# Fitting a helical minibinder to a rhodanese domain

A protein surface that mixes nonpolar side chains with acidic ones poses a double problem: a binder must cover the hydrocarbon while leaving carboxylates and backbone groups with either water or a polar partner. Such a site, formed by a helix and neighbouring loops, occurs on the target here, a rhodanese domain-containing protein from Actinomycetes. All structures and binding effects described below are predicted by computation, not measured.

Target sequence: MKQFSEVSAEEAISLTQDGTWLLDVREQDEWDRGHAPLARLVPMSKLPEGLEDVPMDQRVLVVCHAGPRSLRVTNALLDAGFEAVNVSGGMLAWTNAGGEIVSDGPDAPRVG

Starting minibinder, 78 residues: DEDLRGLSPRERRRLRKKRRKARAMAKLRARFAVNSPLEDAVRAFRRFLRKLLPDDPKIRERYARRYTARLEEAKRRQ

The binder initially engages through helix 1. Its Ala24, Met25, Leu28 and Phe32 cover a nonpolar patch made of target Leu47, Pro48, Leu51, Met56, Ala76, Leu77, Ala80 and Phe82. Binder Lys17 and Arg31 form salt bridges with target Asp57 and Asp79, respectively, while binder Arg20, Lys21 and Lys27 hydrogen-bond to the target backbone.

Each mutant is compared with the parent sequence, meaning the best design so far. All swaps are in the binder, and they are carried forward only when the mutant improves on its parent.

## The contact face of helix 1

The first mutant, Arg29→Lys with Arg70→Ala, is predicted to be tolerated. Lysine lies against target Pro48 as arginine does, plausibly because both offer a long aliphatic stem. Position 70, in helix 3, has no lasting contact with the target in either form. The binder moves and its Lys21 stops packing against target Glu52, and neither swap is kept.

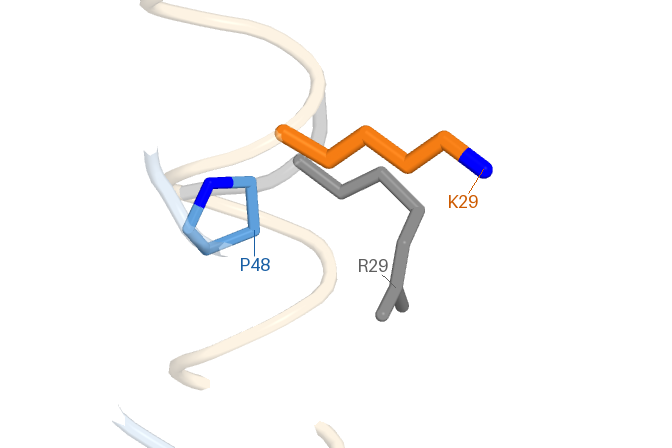
Arg29→Lys beside target Pro48, with the old side chain gray, the new one orange and the target blue. Here and below, any dashes link polar atoms that lie close in one sampled model; the text goes by what most predictions agree on, which may be fewer bonds.

Combining Ala24→Leu with Arg43→Asn gives a far poorer predicted binder. In the parent sequence, the methyl group of Ala24 rests against target Met56 and Ala80, whereas Arg43 in helix 2 has no regular partner on the target. The mutant cannot be placed reliably. Crowding by leucine is a likely cause, although this pair alone cannot separate the two swaps.

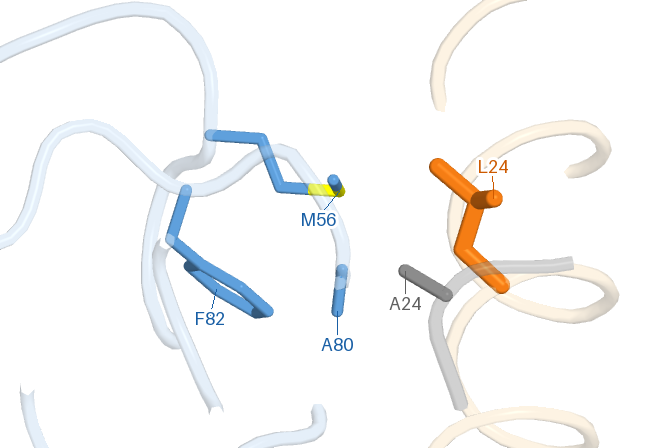
Ala24→Leu with target Met56, Ala80 and Phe82.

With Leu28→Pro and Arg60→Glu, predicted affinity is much lower. Leu28 occupies the middle of the patch, touching target Pro48, Ala76, Leu77, Ala80 and Phe82, while Arg60 in helix 3 lies outside the interface. No dependable complex emerges. Proline has less reach than leucine and lacks the amide hydrogen that a helix needs, so it probably harms both packing and backbone, though the charge reversal may contribute.

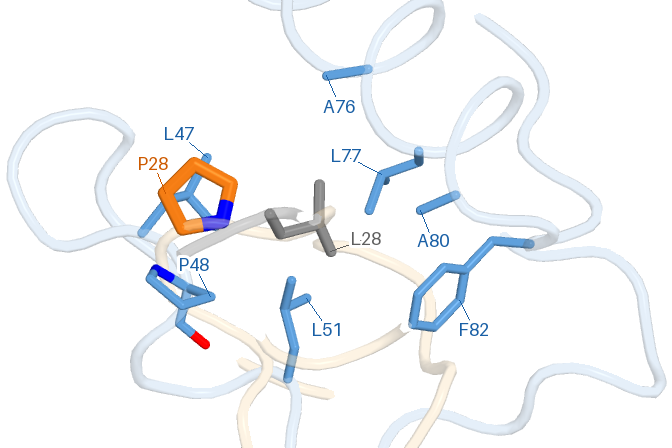
Leu28→Pro, laid onto the parent's pose, among target Leu47, Pro48, Leu51, Ala76, Leu77, Ala80 and Phe82.

## Helices 2 and 3, behind the contact face

Arg47→Glu together with Tyr67→His leaves predicted affinity about the same. The first swap reverses a charge in helix 2, and the second puts a smaller, more polar ring in helix 3. Neither position holds the target before or after, although the binder settles differently. The parent sequence stands.

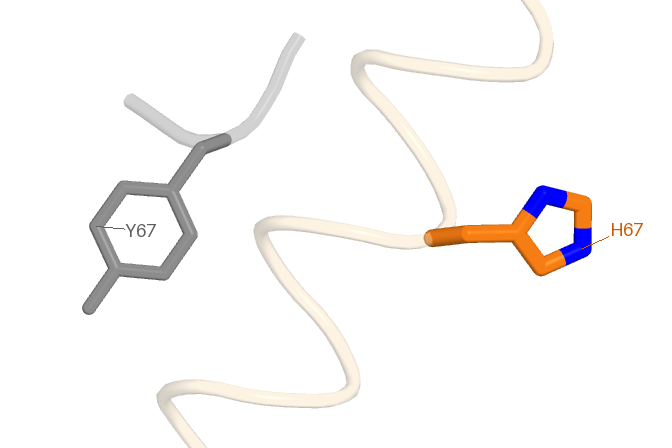
Tyr67→His, with the old binder laid onto the new pose and no target residue near enough to draw.

The mutant carrying Arg60→Tyr and Ala64→Tyr is neither a better nor a poorer predicted binder. Both rings are added to helix 3, and despite a change in pose, neither finds a steady target contact that the old residues lacked. Extra aromatic surface presumably earns little without a partner, and the swaps are dropped.

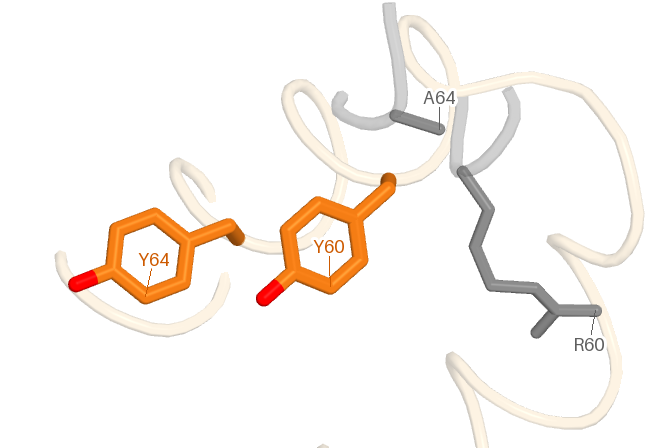
Arg60→Tyr and Ala64→Tyr, with the old binder superposed on the new pose and the target out of range.

Leu71→Phe, alone in helix 3, is predicted to be tolerated. Neither hydrophobic side chain engages the target. As the binder repositions, its Lys27 comes to lie against target Asp79, but this indirect gain brings no clear benefit and the parent sequence is retained.

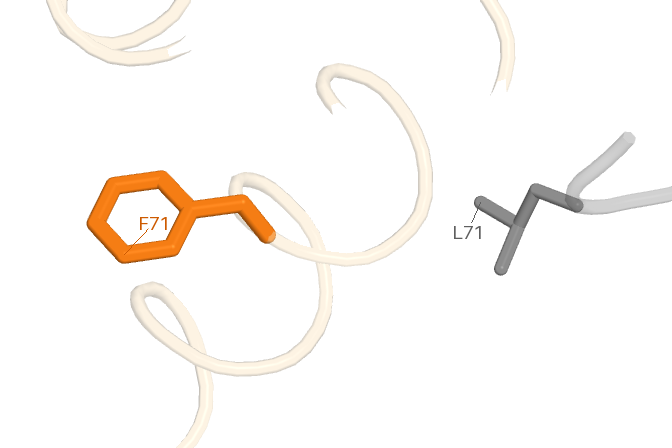
Leu71→Phe, with the old binder overlaid on the new pose and no target residue nearby.

## The edges of the patch and the supporting scaffold

The pair Arg31→Gly and Phe32→Tyr is predicted to be damaging. In the parent's helix 1, Arg31 touches target Ala76 and pairs with Asp79, while Phe32 covers target Leu47 and Ala76. The mutant's placement is uncertain. Glycine removes the charged side chain and tends to loosen helices, and tyrosine brings a hydroxyl to a nonpolar surface, so either could be responsible.

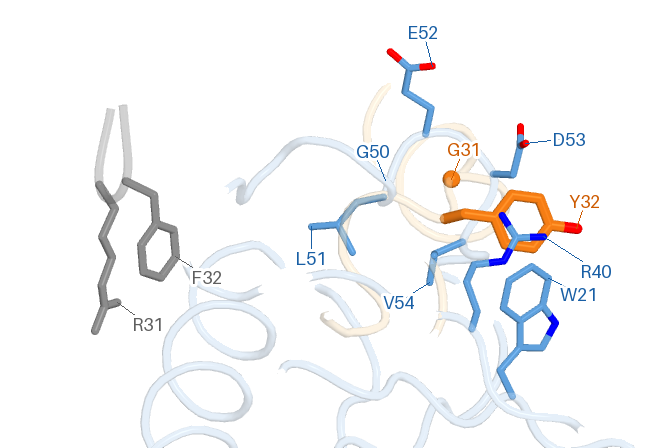
Arg31→Gly and Phe32→Tyr, laid onto the parent's pose, with target Trp21, Arg40 and Gly50 through Val54.

Predicted affinity hardly changes with Ala64→Ile and Thr68→Asn. These swaps add branched bulk and an amide on successive turns of helix 3. The binding pose alters, but both positions stay out of the interface, and neither swap is carried forward.

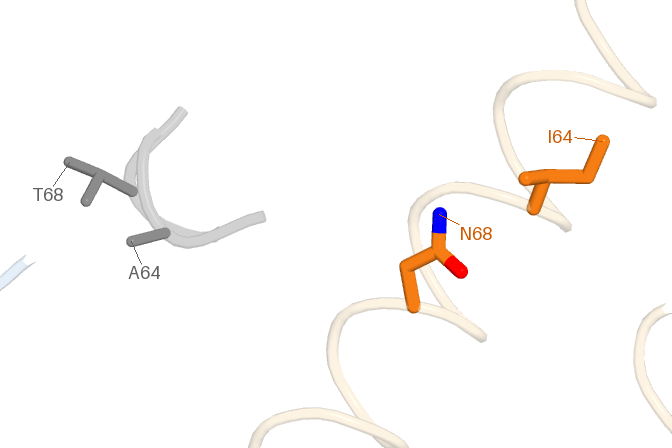
Ala64→Ile and Thr68→Asn, with the old binder laid onto the new pose and no target residue in range.

Arg20→Leu with Asp40→Arg is predicted to be tolerated. Arg20 in helix 1 leans on target Met56 and hydrogen-bonds to the backbone of Gly81. Leucine cannot make that bond and only grazes Met56 in the adjusted pose, while position 40 in helix 2 remains unengaged. The Arg20 contacts therefore seem dispensable, unless the second swap compensates. The parent sequence is unchanged.

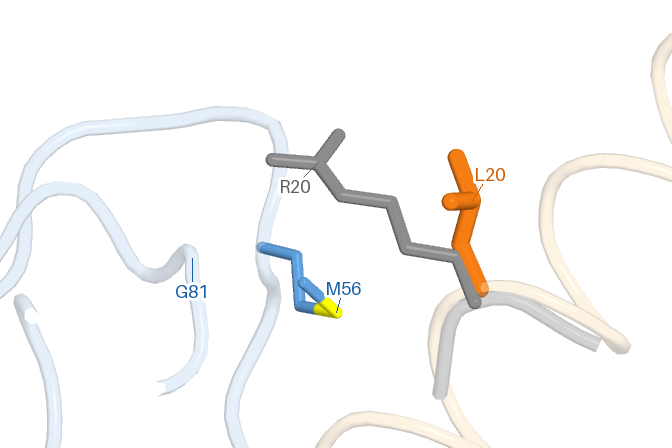
Arg20→Leu with target Met56 and Gly81.

## The connecting loop and the approach to target Glu52 and Met56

Ser36→Glu is predicted to be advantageous. This position lies in the loop after helix 1, and neither serine nor glutamate makes a persistent target contact. The binder shifts, however, and Phe48 in its helix 2 now meets target Glu52. That packing may account for the gain, but the contacts do not show how the swap brings it about. This mutant becomes the parent sequence.

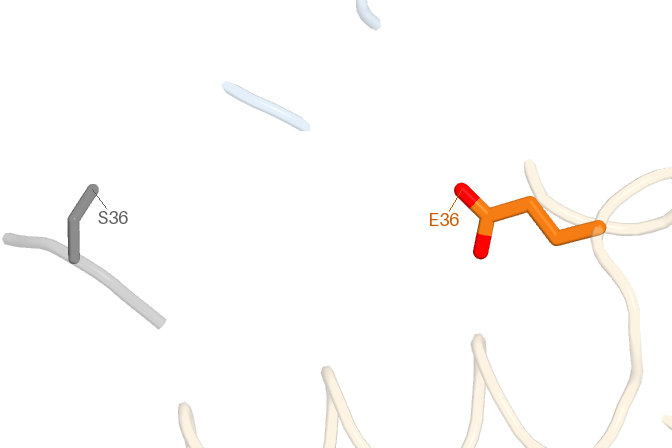
Ser36→Glu, with the old binder superposed on the new pose and no target residue close enough to show.

Lys21→Arg plus Arg29→Asn, both in helix 1, makes a poorer predicted binder. Lys21 hydrogen-bonds to the backbone of target Glu52 and Val54 and lies along Glu52 and Met56. Arginine keeps those bonds and adds another to the backbone of Leu51, and asparagine still touches target Pro48. Yet both position 21 and binder Phe48 lose their packing against Glu52. These losses may outweigh the added bond, though neither swap can be singled out.

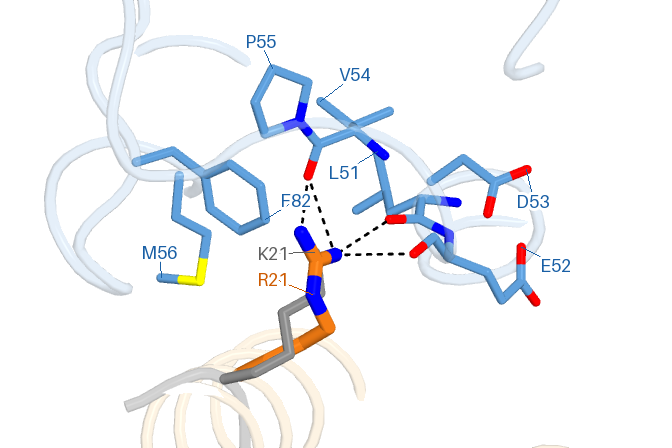
Lys21→Arg with target Leu51 through Met56 and Phe82.

On its own, Ala24→Leu is predicted to be severely damaging. The fit of alanine against target Met56 and Ala80 again gives way to a complex that cannot be modelled with confidence. This time the swap is isolated, so the earlier Arg43→Asn is not needed to explain such a loss. Helix 1 apparently runs too close to the target here to admit a leucine.

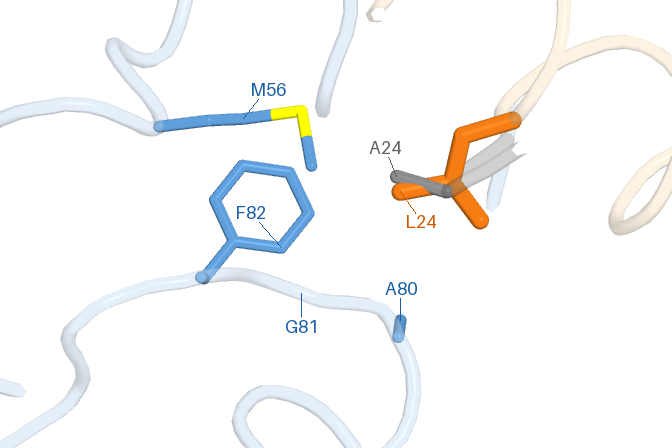
Ala24→Leu with target Met56, Ala80, Gly81 and Phe82.

For Phe48→Val, predicted affinity is lower. The phenyl ring reaches from helix 2 to target Glu52, whereas the shorter valine keeps no hold on the target. This supports the inference that the contact gained with Ser36→Glu is useful, although valine might also weaken packing between the binder's own helices.

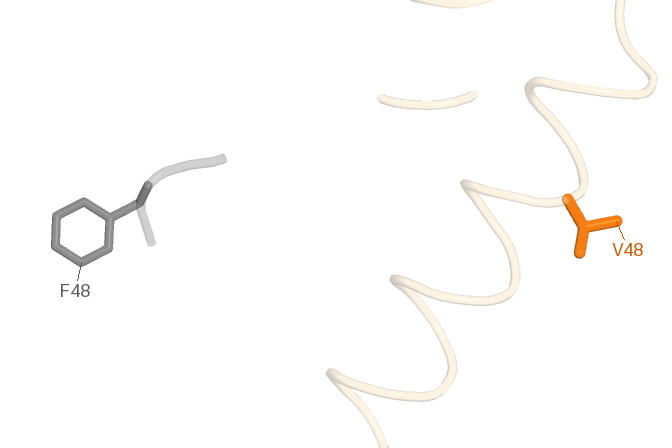
Phe48→Val, with the old binder laid onto the new pose and no target residue near enough to draw.

## Helix 1 along the target loop from Leu47 to Met56

Phe32→Glu yields a much poorer predicted binder. The ring that covers target Leu47 and Ala76 is replaced by a carboxylate, and no trustworthy binding arrangement remains. Glutamate would have to shed water against side chains that offer no hydrogen bonds in return. Together with the earlier tyrosine-containing mutant, this suggests a preference for a wholly nonpolar residue here.

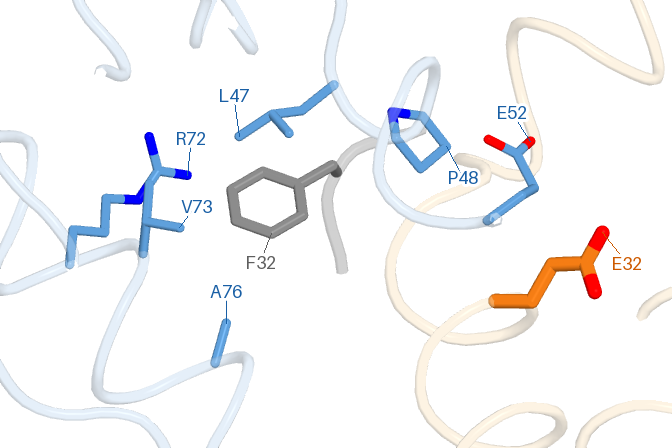
Phe32→Glu, laid onto the parent's pose, with target Leu47, Pro48, Glu52, Arg72, Val73 and Ala76.

When Lys21→Glu accompanies Lys27→Arg, predicted affinity is far lower. In the parent sequence, Lys21 donates hydrogen bonds to the target backbone at Glu52 and Val54, and Lys27 does so at Asp79. The mutant has no well-defined pose. Arginine can still donate such bonds, whereas glutamate cannot and also brings negative charge to an acidic loop. Lys21→Glu is thus the likelier cause, although it is not tested alone.

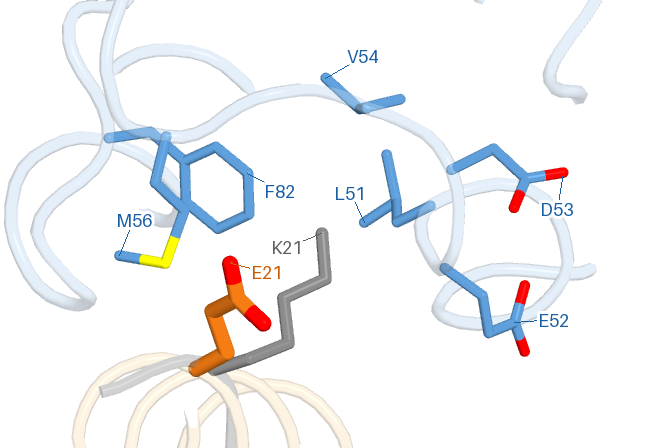
Lys21→Glu with target Leu51 through Val54, Met56 and Phe82.

Arg19→Met with Ala33→Leu is predicted to be strongly advantageous. Ala33 has no regular contact with the target, but the longer leucine reaches target Pro48 and extends the nonpolar face of helix 1. Binder Arg29 also gains a salt bridge to target Glu52. Position 19 stays outside the interface, which points toward leucine as the source of the gain, though an indirect effect of methionine is possible. Both swaps enter the parent sequence.

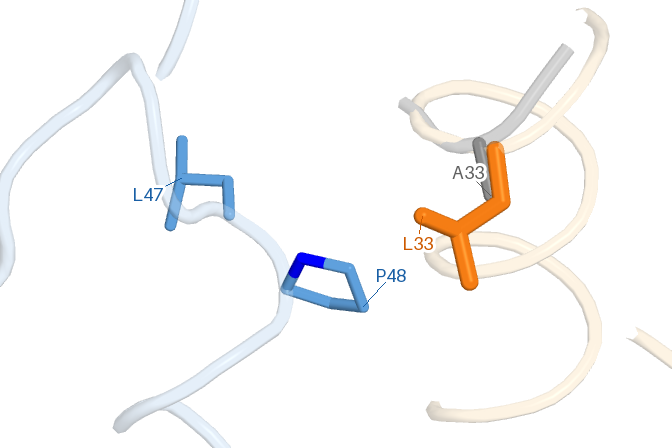
Ala33→Leu with target Leu47 and Pro48.

With Arg29→Tyr and Tyr67→Phe, predicted affinity is higher. Tyrosine preserves the contact with target Pro48 and replaces the salt bridge to Glu52 with a hydrogen bond. Binder Phe32 now also touches Pro48, while binder Lys17 loses its salt bridge to target Asp57. Aromatic rings often stack well on proline, which may explain the gain. Position 67 in helix 3 contacts the target in neither form, but its contribution cannot be separated, and both swaps are kept.

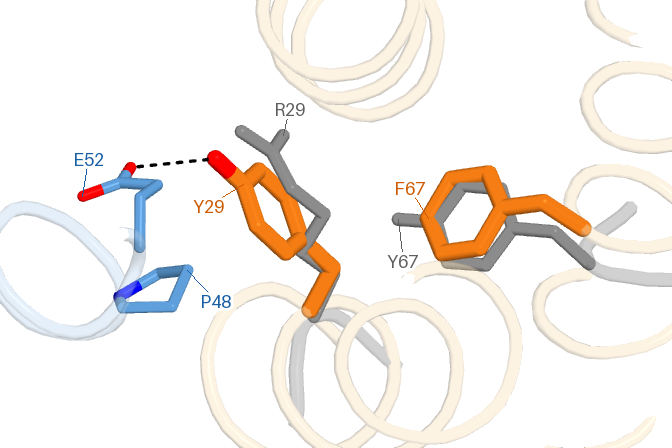
Arg29→Tyr and Tyr67→Phe, with target Pro48 and Glu52.

## The interface as a whole

This last mutant is the best design overall and a far better predicted binder than the start, with a confidently modelled interface. It carries Arg19→Met, Arg29→Tyr, Ala33→Leu, Ser36→Glu and Tyr67→Phe.

Final sequence: DEDLRGLSPRERRRLRKKMRKARAMAKLYARFLVNEPLEDAVRAFRRFLRKLLPDDPKIRERYARRFTARLEEAKRRQ

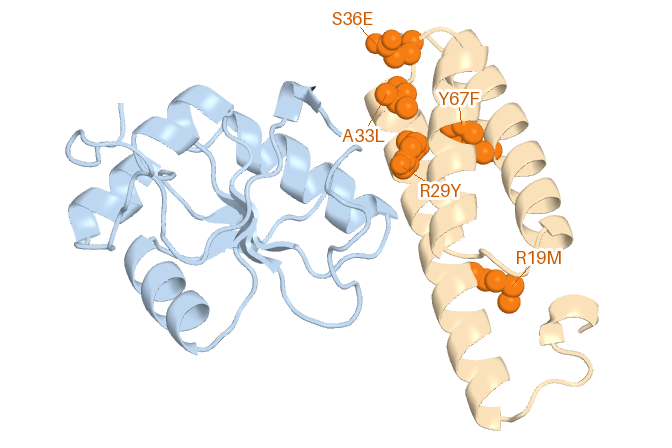
The final complex, with the target pale blue, the binder pale orange and side chains that differ from the start as orange spheres.

The predictions favor a binder helix whose nonpolar face follows the contours of the patch. That means a small residue at position 24 against target Met56 and Ala80, leucine at 28 against Ala76, Leu77, Ala80 and Phe82, and phenylalanine at 32 over Leu47, Pro48 and Ala76. Binder Met25 adds packing on target Leu51 and Glu52, but is never varied. Around target Pro48, the favored designs carry leucine at 33 and tyrosine at 29, each introduced alongside another swap.

At the acidic loop, the predictions favor lysine at binder position 21 to bond with the target backbone, and a large ring at binder position 48 to lie against Glu52, helped indirectly by glutamate at 36. The polar contacts of binder Lys17 and Arg20 appear expendable, and swaps confined to helix 3 make little difference. The changes to avoid are bulk at 24, a carboxylate at 32 and a shortened side chain at 48. On the less certain evidence of paired swaps, the predictions also disfavor proline at 28, glutamate at 21, arginine at 21 with asparagine at 29, and glycine at 31 with tyrosine at 32.